# Mutating a nanobody against a nuclear transport factor 2 family protein

The target was a nuclear transport factor 2 family protein from a Chloroflexota bacterium.

Target sequence: MPTDEELITSVVRDYYEGWYDADTDRMERALHADLVKRSSARDQGATLSFITKQQMVEYTGKGEGKEDGADRALDIDIQDLSGSIASVTVRTPVYDEYLHLVRTPDGWKIANALFRPLRTG

Starting nanobody, numbered sequentially along the chain: QVQLQESGGGLVQAGGSLRLSCAASGNIASLPELGWYRQAPGKERELVASIFFTGKLKYADSVKGRFTISRDNAKNTVYLQMNSLKPEDTAVYYCAAIAPTSTGVLDDNTGDIDYWGQGTQVTVSS

Predicted structure:
């Protein structure tokens, strides 16, 4: 039987590898329907973006997340696990991202995401 | 409803520079993608440059190294810095954007574009 840590890591891999591989099935199963995904604006956080699950799945299928080689590196670090919720930090060459996951009847799902791009551009 | 208004076009000698601005009436931080298209006489509209919400930039091959797109969310403005201008850069330049919660992108298929500016003329003389 997989541990919660193993299940959480698998969900985060579905999210990132799905994004990198344009795999909409992996992206779909990783995300909670009520996902709140944001990034800080270049205005020092005065406004935040808002991206929905539907947008993430559609943009994944359009290949907007594809990365090659070393840029696919993925460092997943579970910061805390408290019963049915978890906090995870993900670091890549392209993004830093903080995730909150929730256990649902259908497995662990990403409920919140806050990221910043590391490459200005 | 987001309204886009371009400015900064004009007549310039080859080798010169221009900076285009696109002022938006709404919060551009909420828009998944914004950018610039251009249309030369007798040609189809083509993507020049765009900024995606992930920070990803796209540039047409013909402008790489010469044009730079940027955004200032606090001013609700997108810029196109155009350096080393050539006569073939002569076109009407349009600001374009994808609406909040829309799944469209800025690419060669303009059918998914939610907002267009009215355009600003750039003319590069030899």
């Amino acid at each position: 039987m997989p541990t919660d840590e193993e299940l959480i890591t698998s969900v985060v891999r579905d999210y990132y590898e799905g994004w990198y591989d344009a795999d909409t099935d992996r992206m779909e199963r990783a995300l909670h329907a009520d996902l709140v995904k944001r990034s800080s604006a270049r205005d020092q956080g005065a406004t935040l973006s808002f991206i929905t699950k539907q947008q993430m799945v559609e943009y994944t299928g359009k290949g907007e997340g594809k990365e090659d080689g070393a840029d696919r590196a993925l460092d997943i670090d579970i910061q805390d696990l408290s019963g049915s919720i978890a906090s995870v930090t993900v670091r890549t060459p392209v993004y830093d991202e903080y995730l909150h996951l929730v256990r649902t009847p259908d497995g662990w799902k990403i409920a919140n995401a806050l990221f910043r791009p590391l490459r200005t551009g | 409803q987001v309204q886009l208004q371009e400015s900064g076009g004009g007549l310039v000698q080859a080798g010169g520079s221009l900076r285009l601005s696109c002022a938006a009436s709404g919060n551009i931080a909420s828009l998944p993608e914004l950018g610039w298209y251009r249309q030369a006489p007798g040609k189809e509209r083509e993507l020049v440059a765009s900024i995606f919400f992930t920070g990803k930039l796209k540039y047409a091959d013909s402008v790489k190294g010469r044009f730079t797109i940027s955004r200032d969310n606090a001013k609700n403005t997108v810029y196109l810095q155009m350096n080393s201008l050539k006569p073939e850069d002569t076109a009407v330049y349009y600001c374009a954007a994808i609406a909040p919660t829309s799944t469209g992108v800025l690419d060669d298929n303009t059918g998914d574009i939610d907002y267009w500016g009215q355009g600003t003329q750039v003319t590069v003389s030899s």

All structures and binding outcomes here were computed, and none was measured.

## Candidate 1: Phe53Trp/Lys56Gly

In the binder's CDR2, Phe53 rested against target Ile51, Tyr59 and Phe115, while Lys56 formed a salt bridge with target Glu64. Phe53Trp/Lys56Gly seemed to diminish predicted affinity greatly, so the starting design remained the running best. No reliable pose emerged. The larger ring, the lost charge or glycine's flexibility could each have contributed.

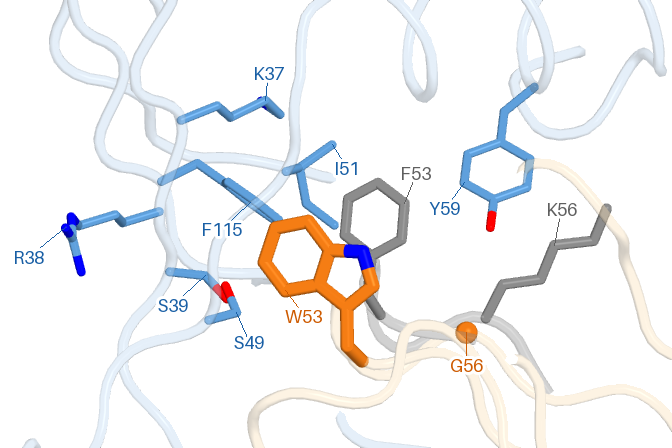
Phe53Trp/Lys56Gly laid onto the earlier pose near target Ile51, Tyr59 and Phe115, with old side chains gray, new ones orange and target residues blue. Here and below, any dashes link polar atoms that lie close in one sampled model; only those that persist from model to model count as bonds in the text.

## Candidate 2: Ala29Arg/Thr103Leu

Ala29 in CDR1 grazed target Ala41, Thr47 and Ser49. Thr103 in CDR3 lay against target Gln54, Gln55 and Glu58, its backbone hydrogen-bonded to Lys62. When it came to Ala29Arg/Thr103Leu, modelled binding got far worse. The binder could not be placed with confidence, though leucine plausibly suited that polar helix surface poorly.

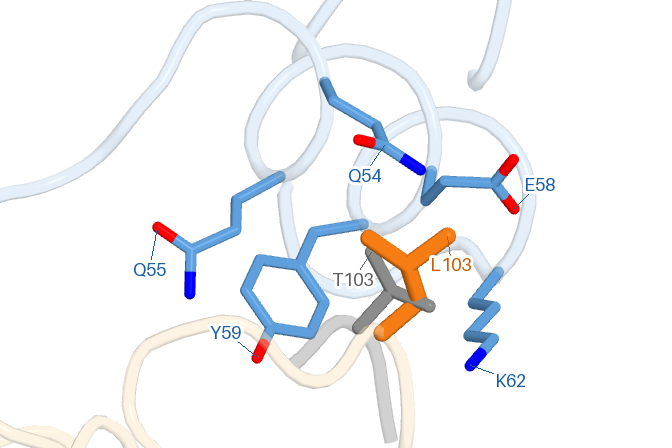
Thr103Leu laid onto the earlier pose beside target Gln54, Gln55 and Glu58.

## Candidate 3: Pro32Asn/Gly104Tyr

Pro32 in CDR1 touched target Tyr59, and Gly104 in CDR3 made a backbone hydrogen bond to the same residue. As a variant of the running best, Pro32Asn/Gly104Tyr was predicted to be a far weaker binder. Its pose was uncertain. Proline and glycine have unusual backbone preferences, so replacing them may have reshaped the loops.

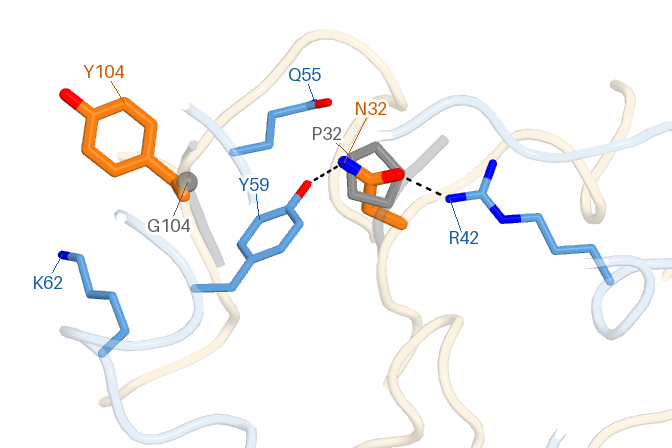
Pro32Asn/Gly104Tyr with target Arg42, Gln55, Tyr59 and Lys62.

## Candidate 4: Phe53Tyr/Gly55Phe

Binder Phe53 occupied the hydrophobic patch around target Ile51, and nearby Gly55 skimmed target Pro117 and Gly121. Once Phe53Tyr/Gly55Phe was introduced, the nanobody became a much weaker binder in the prediction. No dependable structure showed why, but burying a hydroxyl or accommodating an extra ring could have been costly.

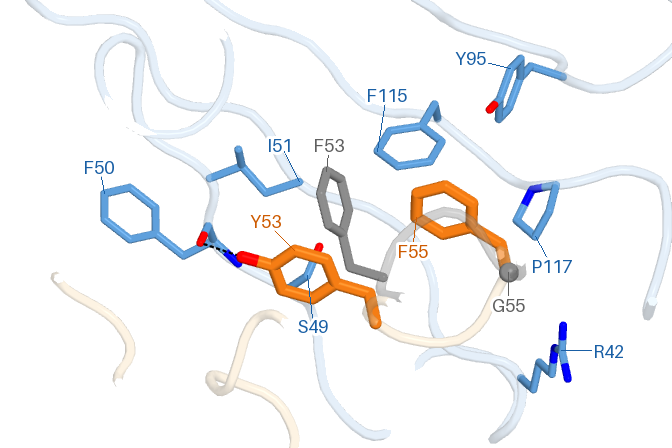
Phe53Tyr/Gly55Phe with target Ile51, Tyr95, Phe115 and Pro117.

## Candidate 5: Phe53Ile/Thr54Leu

In CDR2, Phe53 met target Ile51, Tyr59 and Phe115, and Thr54 leaned on target Tyr95. For Phe53Ile/Thr54Leu, the computed call was binding greatly weakened relative to the running best. The contacts were unresolved. Both replacements were hydrophobic, which suggested that shape mattered here as well as greasiness.

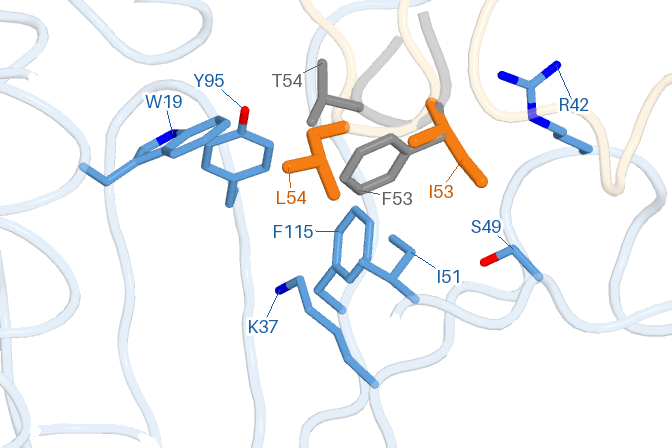
Phe53Ile/Thr54Leu with target Trp19, Ile51, Tyr95 and Phe115.

## Candidate 6: Pro32Asp/Lys56Thr

Binder Pro32 contacted target Tyr59, and binder Lys56 paired with target Glu64. Pro32Asp/Lys56Thr seemed to cut predicted affinity sharply.

In a shifted pose, Asp32 formed a salt bridge with target Arg42 and a hydrogen bond with Tyr59, while Thr56 hydrogen-bonded to target Tyr95. However, binder Ser102 lost its backbone bonds to target Gln55 and Tyr59. The new contacts apparently could not repay the loosened CDR3 and the lost lysine bridge.

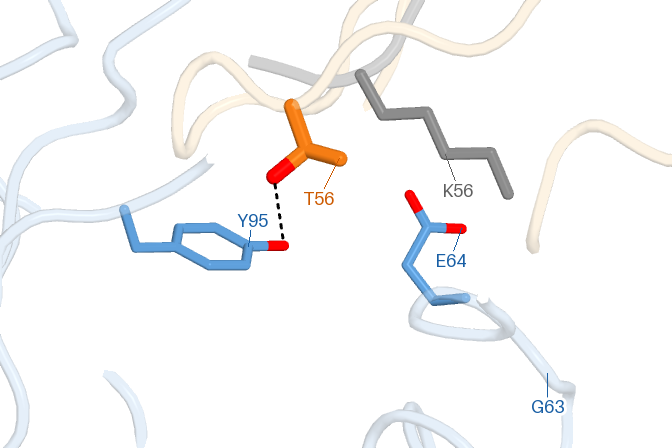
Lys56Thr with target Gly63, Glu64 and Tyr95.

## Candidate 7: Gly104Val/Leu106Phe

In CDR3, Gly104 bonded through its backbone to target Tyr59, whereas Leu106 had no lasting target contact. With Gly104Val/Leu106Phe, modelled binding got better, and this candidate became the running best.

Val104 only brushed target Tyr59 and Lys62, Phe106 found no steady partner, and binder Pro32 lost its packing against Tyr59. These contacts did not explain the gain.

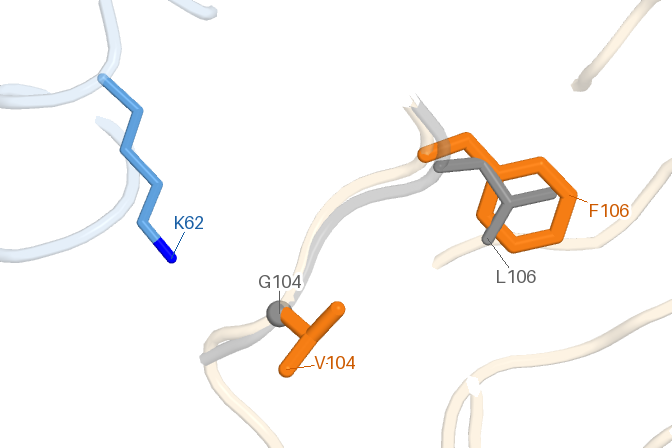
Gly104Val/Leu106Phe with target Lys62.

## Candidate 8: Asn27Ser/Phe53Trp

Asn27 in CDR1 sat against target Thr47, and Phe53 in CDR2 against target Ile51, Tyr59 and Phe115. As a variant of the running best, Asn27Ser/Phe53Trp was a far weaker predicted binder.

Ser27 scarcely reached Thr47. Trp53 kept the old ring's partners and added target Lys37 and Met56. Touching more residues need not mean fitting better: the indole may have crowded the patch, although the loss at position 27 could also have mattered.

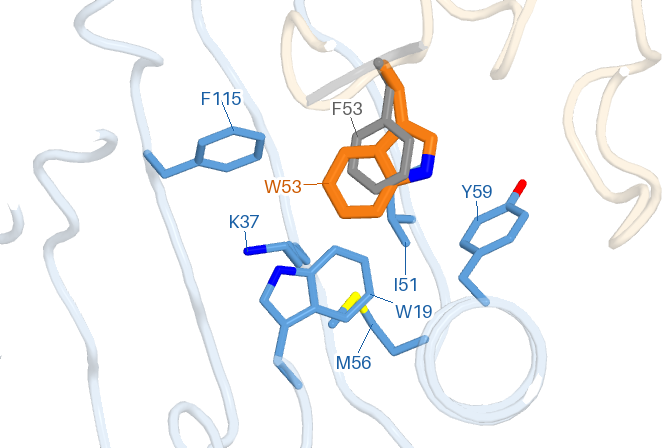
Phe53Trp with target Lys37, Ile51, Met56, Tyr59 and Phe115.

## Candidate 9: Asp107Lys/Thr110Ile

Neither Asp107 nor Thr110 in CDR3 contacted the target consistently. Once Asp107Lys/Thr110Ile was introduced, the nanobody was predicted to bind more tightly, and both mutations were carried forward.

Lys107 formed a salt bridge with target Glu64, lay along target Lys62 and hydrogen-bonded to its backbone. Binder Asp108 gained packing and a salt bridge with that same lysine, while Ile110 made no steady contact. Complementary charges were the likely benefit, though neither mutation was tested alone.

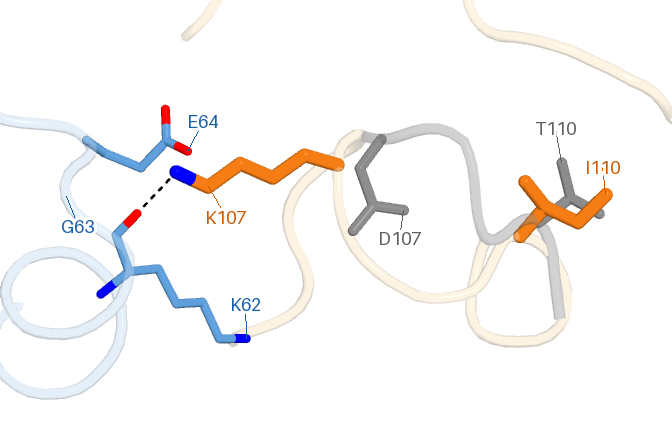
Asp107Lys/Thr110Ile with target Lys62, Gly63 and Glu64.

## Candidate 10: Leu57Tyr/Thr103Tyr

Leu57 in CDR2 touched target Gly121, and Thr103 in CDR3 nestled against the target helix at Gln54, Gln55 and Glu58. The computed call on Leu57Tyr/Thr103Tyr was much weaker binding than the running best. No trustworthy pose resulted, and one or both rings may have been too bulky.

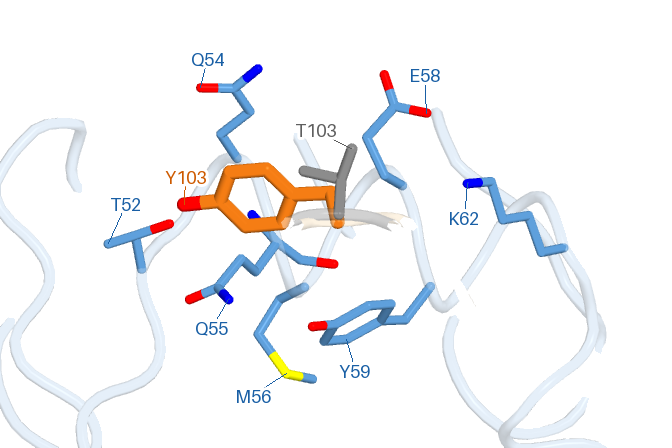
Thr103Tyr laid onto the earlier pose beside target Gln54, Gln55, Glu58 and Lys62.

## Candidate 11: Val105Thr/Lys107Arg

In CDR3, Val105 packed against target Tyr59, Lys62 and Glu64, and Lys107 engaged the latter two. Val105Thr/Lys107Arg seemed to enhance predicted affinity and became the running best.

Thr105 stayed against target Tyr59 and Glu64 and added a hydrogen bond to the glutamate. Arg107 kept the salt bridge and packed against target Lys62 and Glu64, without the earlier backbone bond. Binder Lys56 gained a hydrogen bond to the backbone of target Lys66 and a salt bridge with Glu67. Together, the mutations probably strengthened the polar network along this target loop.

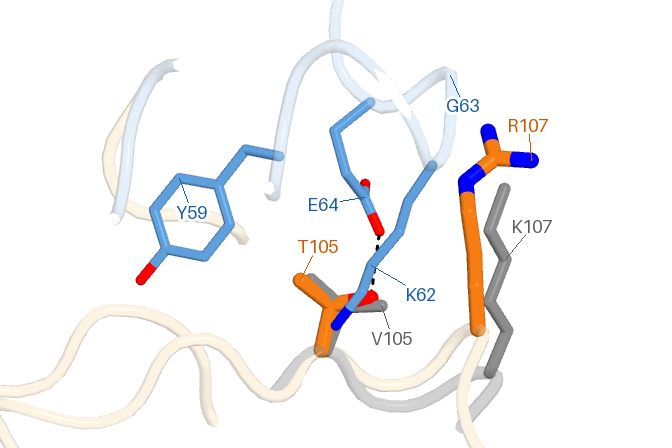
Val105Thr/Lys107Arg with target Tyr59, Lys62 and Glu64.

## Candidate 12: Leu31Ser/Thr105Asp

Leu31 in CDR1 had no stable target partner, while binder Thr105 hydrogen-bonded to target Glu64. When it came to Leu31Ser/Thr105Asp, modelled binding got worse.

Asp105 put a negative charge beside Glu64, and binder Lys56 lost its links to target Lys66 and Glu67. Repulsion probably outweighed the gains, which included a backbone hydrogen bond from Ser31 to target Arg42.

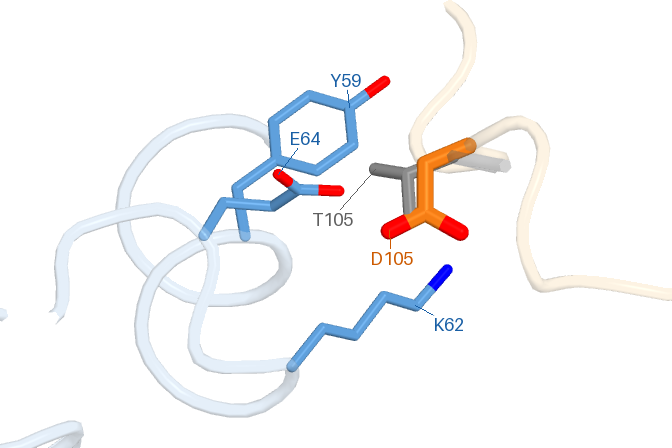
Thr105Asp with target Tyr59, Lys62 and Glu64.

## Candidate 13: Phe53Ile/Arg107Lys

Binder Phe53 covered the hydrophobic patch, and binder Arg107 bridged to target Glu64. As a variant of the running best, Phe53Ile/Arg107Lys was expected to bind far more weakly.

The pose moved, leaving Ile53 just grazing target Phe50 and Tyr59, and Lys107 without steady contact. Since lysine had served at position 107 before, losing the aromatic ring was the likelier cause.

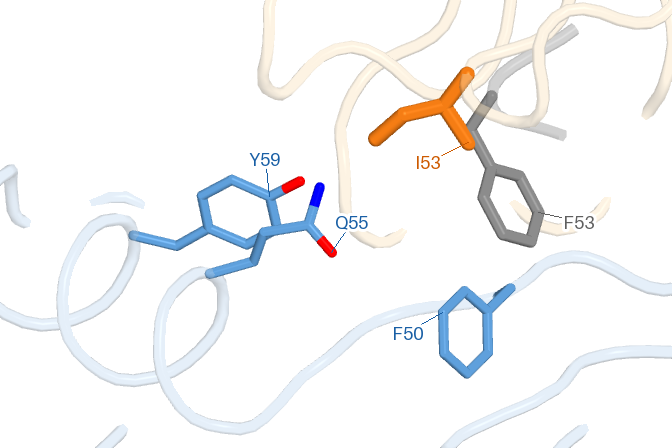
Phe53Ile near target Phe50, Gln55 and Tyr59, with the old binder laid onto the new pose.

## Candidate 14: Gly55Phe/Thr103Ser

Binder Gly55 lightly touched target Pro117 and Arg119, and binder Thr103 met target Gln54, Gln55 and Glu58. Once Gly55Phe/Thr103Ser was introduced, predicted binding became much weaker.

Phe55 settled against target Trp19, Tyr95, Phe115 and Pro117, but the pose shifted, parting binder Phe53 from Phe115 and binder Thr54 from Tyr95. Ser103 retained its backbone bond to target Lys62 but packed only against Glu58. The new ring may have displaced its neighbours while serine gave up useful helix contact.

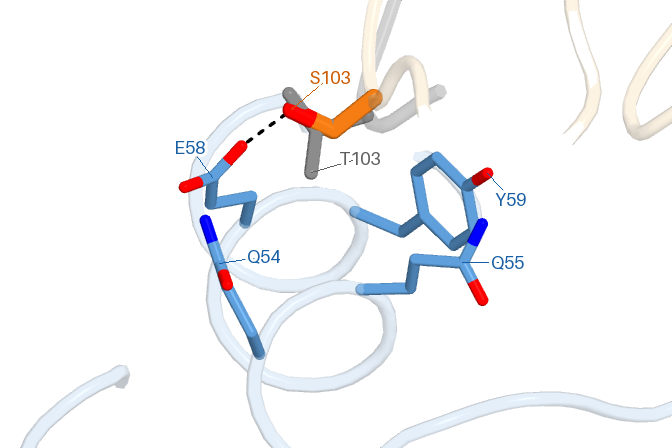
Thr103Ser with target Gln54, Gln55, Glu58 and Tyr59.

## Candidate 15: Ile28Trp/Thr54Asp

Ile28 in CDR1 made no persistent target contact, and Thr54 in CDR2 rested on target Tyr95. For Ile28Trp/Thr54Asp, the computed call was binding severely weakened relative to the running best. The pose was unreliable, but placing a carboxylate against an aromatic surface could have been unfavorable.

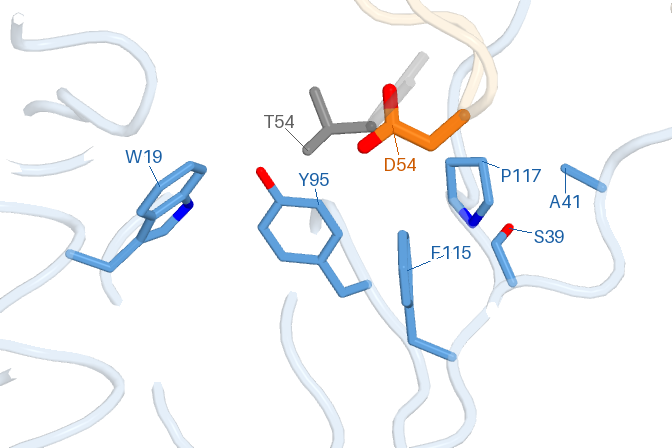
Thr54Asp laid onto the earlier pose near target Trp19, Tyr95 and Phe115.

## Candidate 16: Ser30Gln/Ser102Gly

Ser30 in CDR1 lacked a regular target partner, whereas Ser102 in CDR3 made backbone hydrogen bonds to target Gln55 and Tyr59. Ser30Gln/Ser102Gly seemed to diminish predicted affinity greatly. No clear pose was found. Glycine could in principle make the same bonds, but it may have left the loop too mobile.

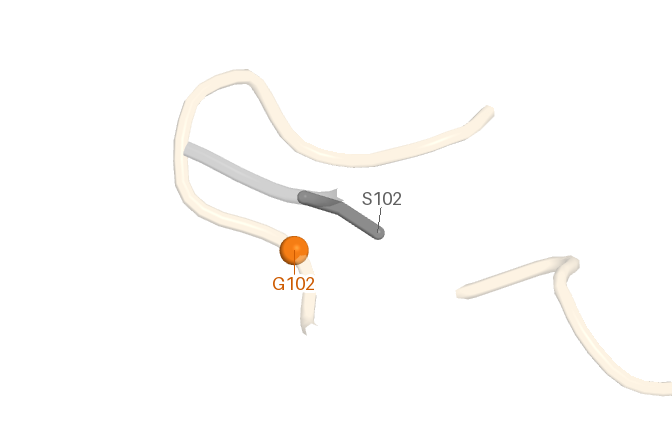
Ser102Gly laid onto the earlier pose.

## Candidate 17: Ala29Gln/Thr105Trp

Binder Ala29 now lay against target Thr47, and binder Thr105 against target Tyr59 and Glu64. With Ala29Gln/Thr105Trp, modelled binding got far worse. The complex could not be modelled confidently. Either larger side chain might have crowded the interface, and tryptophan lacked the hydroxyl that had bonded to Glu64.

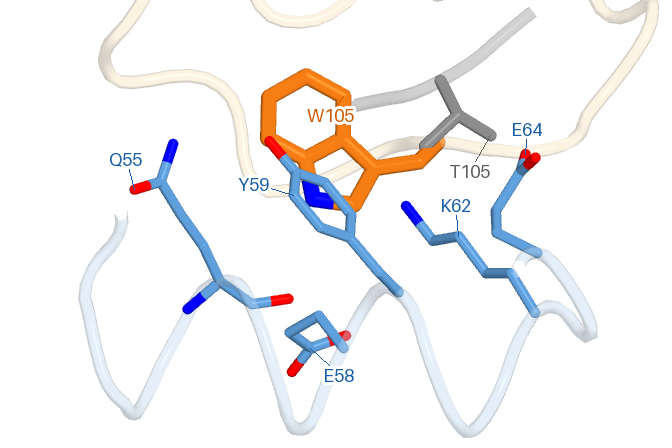
Thr105Trp laid onto the earlier pose near target Tyr59, Lys62 and Glu64.

## The resulting design

Candidate 11 was the overall best, carrying Gly104Val/Val105Thr/Leu106Phe/Asp107Arg/Thr110Ile, all in CDR3. It was predicted to bind far better than the starting design, with a confidently modelled interface.

Final sequence: QVQLQESGGGLVQAGGSLRLSCAASGNIASLPELGWYRQAPGKERELVASIFFTGKLKYADSVKGRFTISRDNAKNTVYLQMNSLKPEDTAVYYCAAIAPTSTVTFRDNIGDIDYWGQGTQVTVSS

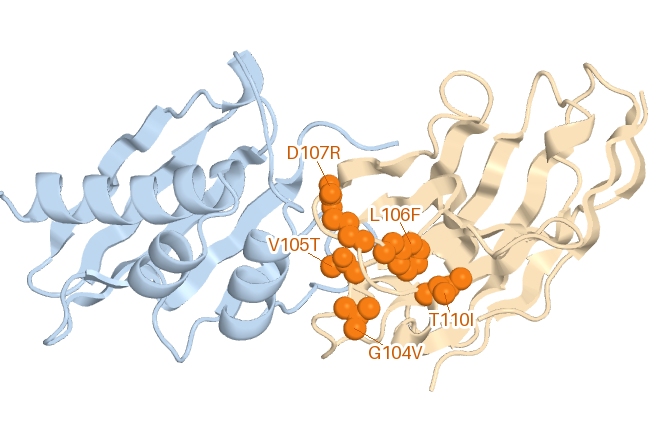
The whole final complex, with the target pale blue, the binder pale orange and side chains that differ from the start as orange spheres.

## What this target wanted from a binder

Because mutations came in pairs, preferences at single positions remained inferences. In CDR2, the predictions favored phenylalanine at binder position 53 against target Ile51, Tyr59 and Phe115, followed by a compact threonine at 54 and glycine at 55. In CDR3, they favored keeping Ser102 and Thr103, small polar residues whose backbones bonded to the target helix.

Along the target loop, they favored complementary polar groups. Target Glu64 took a hydrogen bond from binder Thr105 and salt bridges from binder Lys58 and Arg107. Binder Lys56 paired with target Glu67, and binder Asp108 with nearby target Lys62. Binder Val104, Phe106 and Ile110 were retained without a clear contact role.

The predictions argued against replacing binder Phe53, removing the charge at 56, putting acids at 54 or 105, or adding bulk at 55, 103 or 105. They also disfavored new contacts that came at the price of shifting the established pose.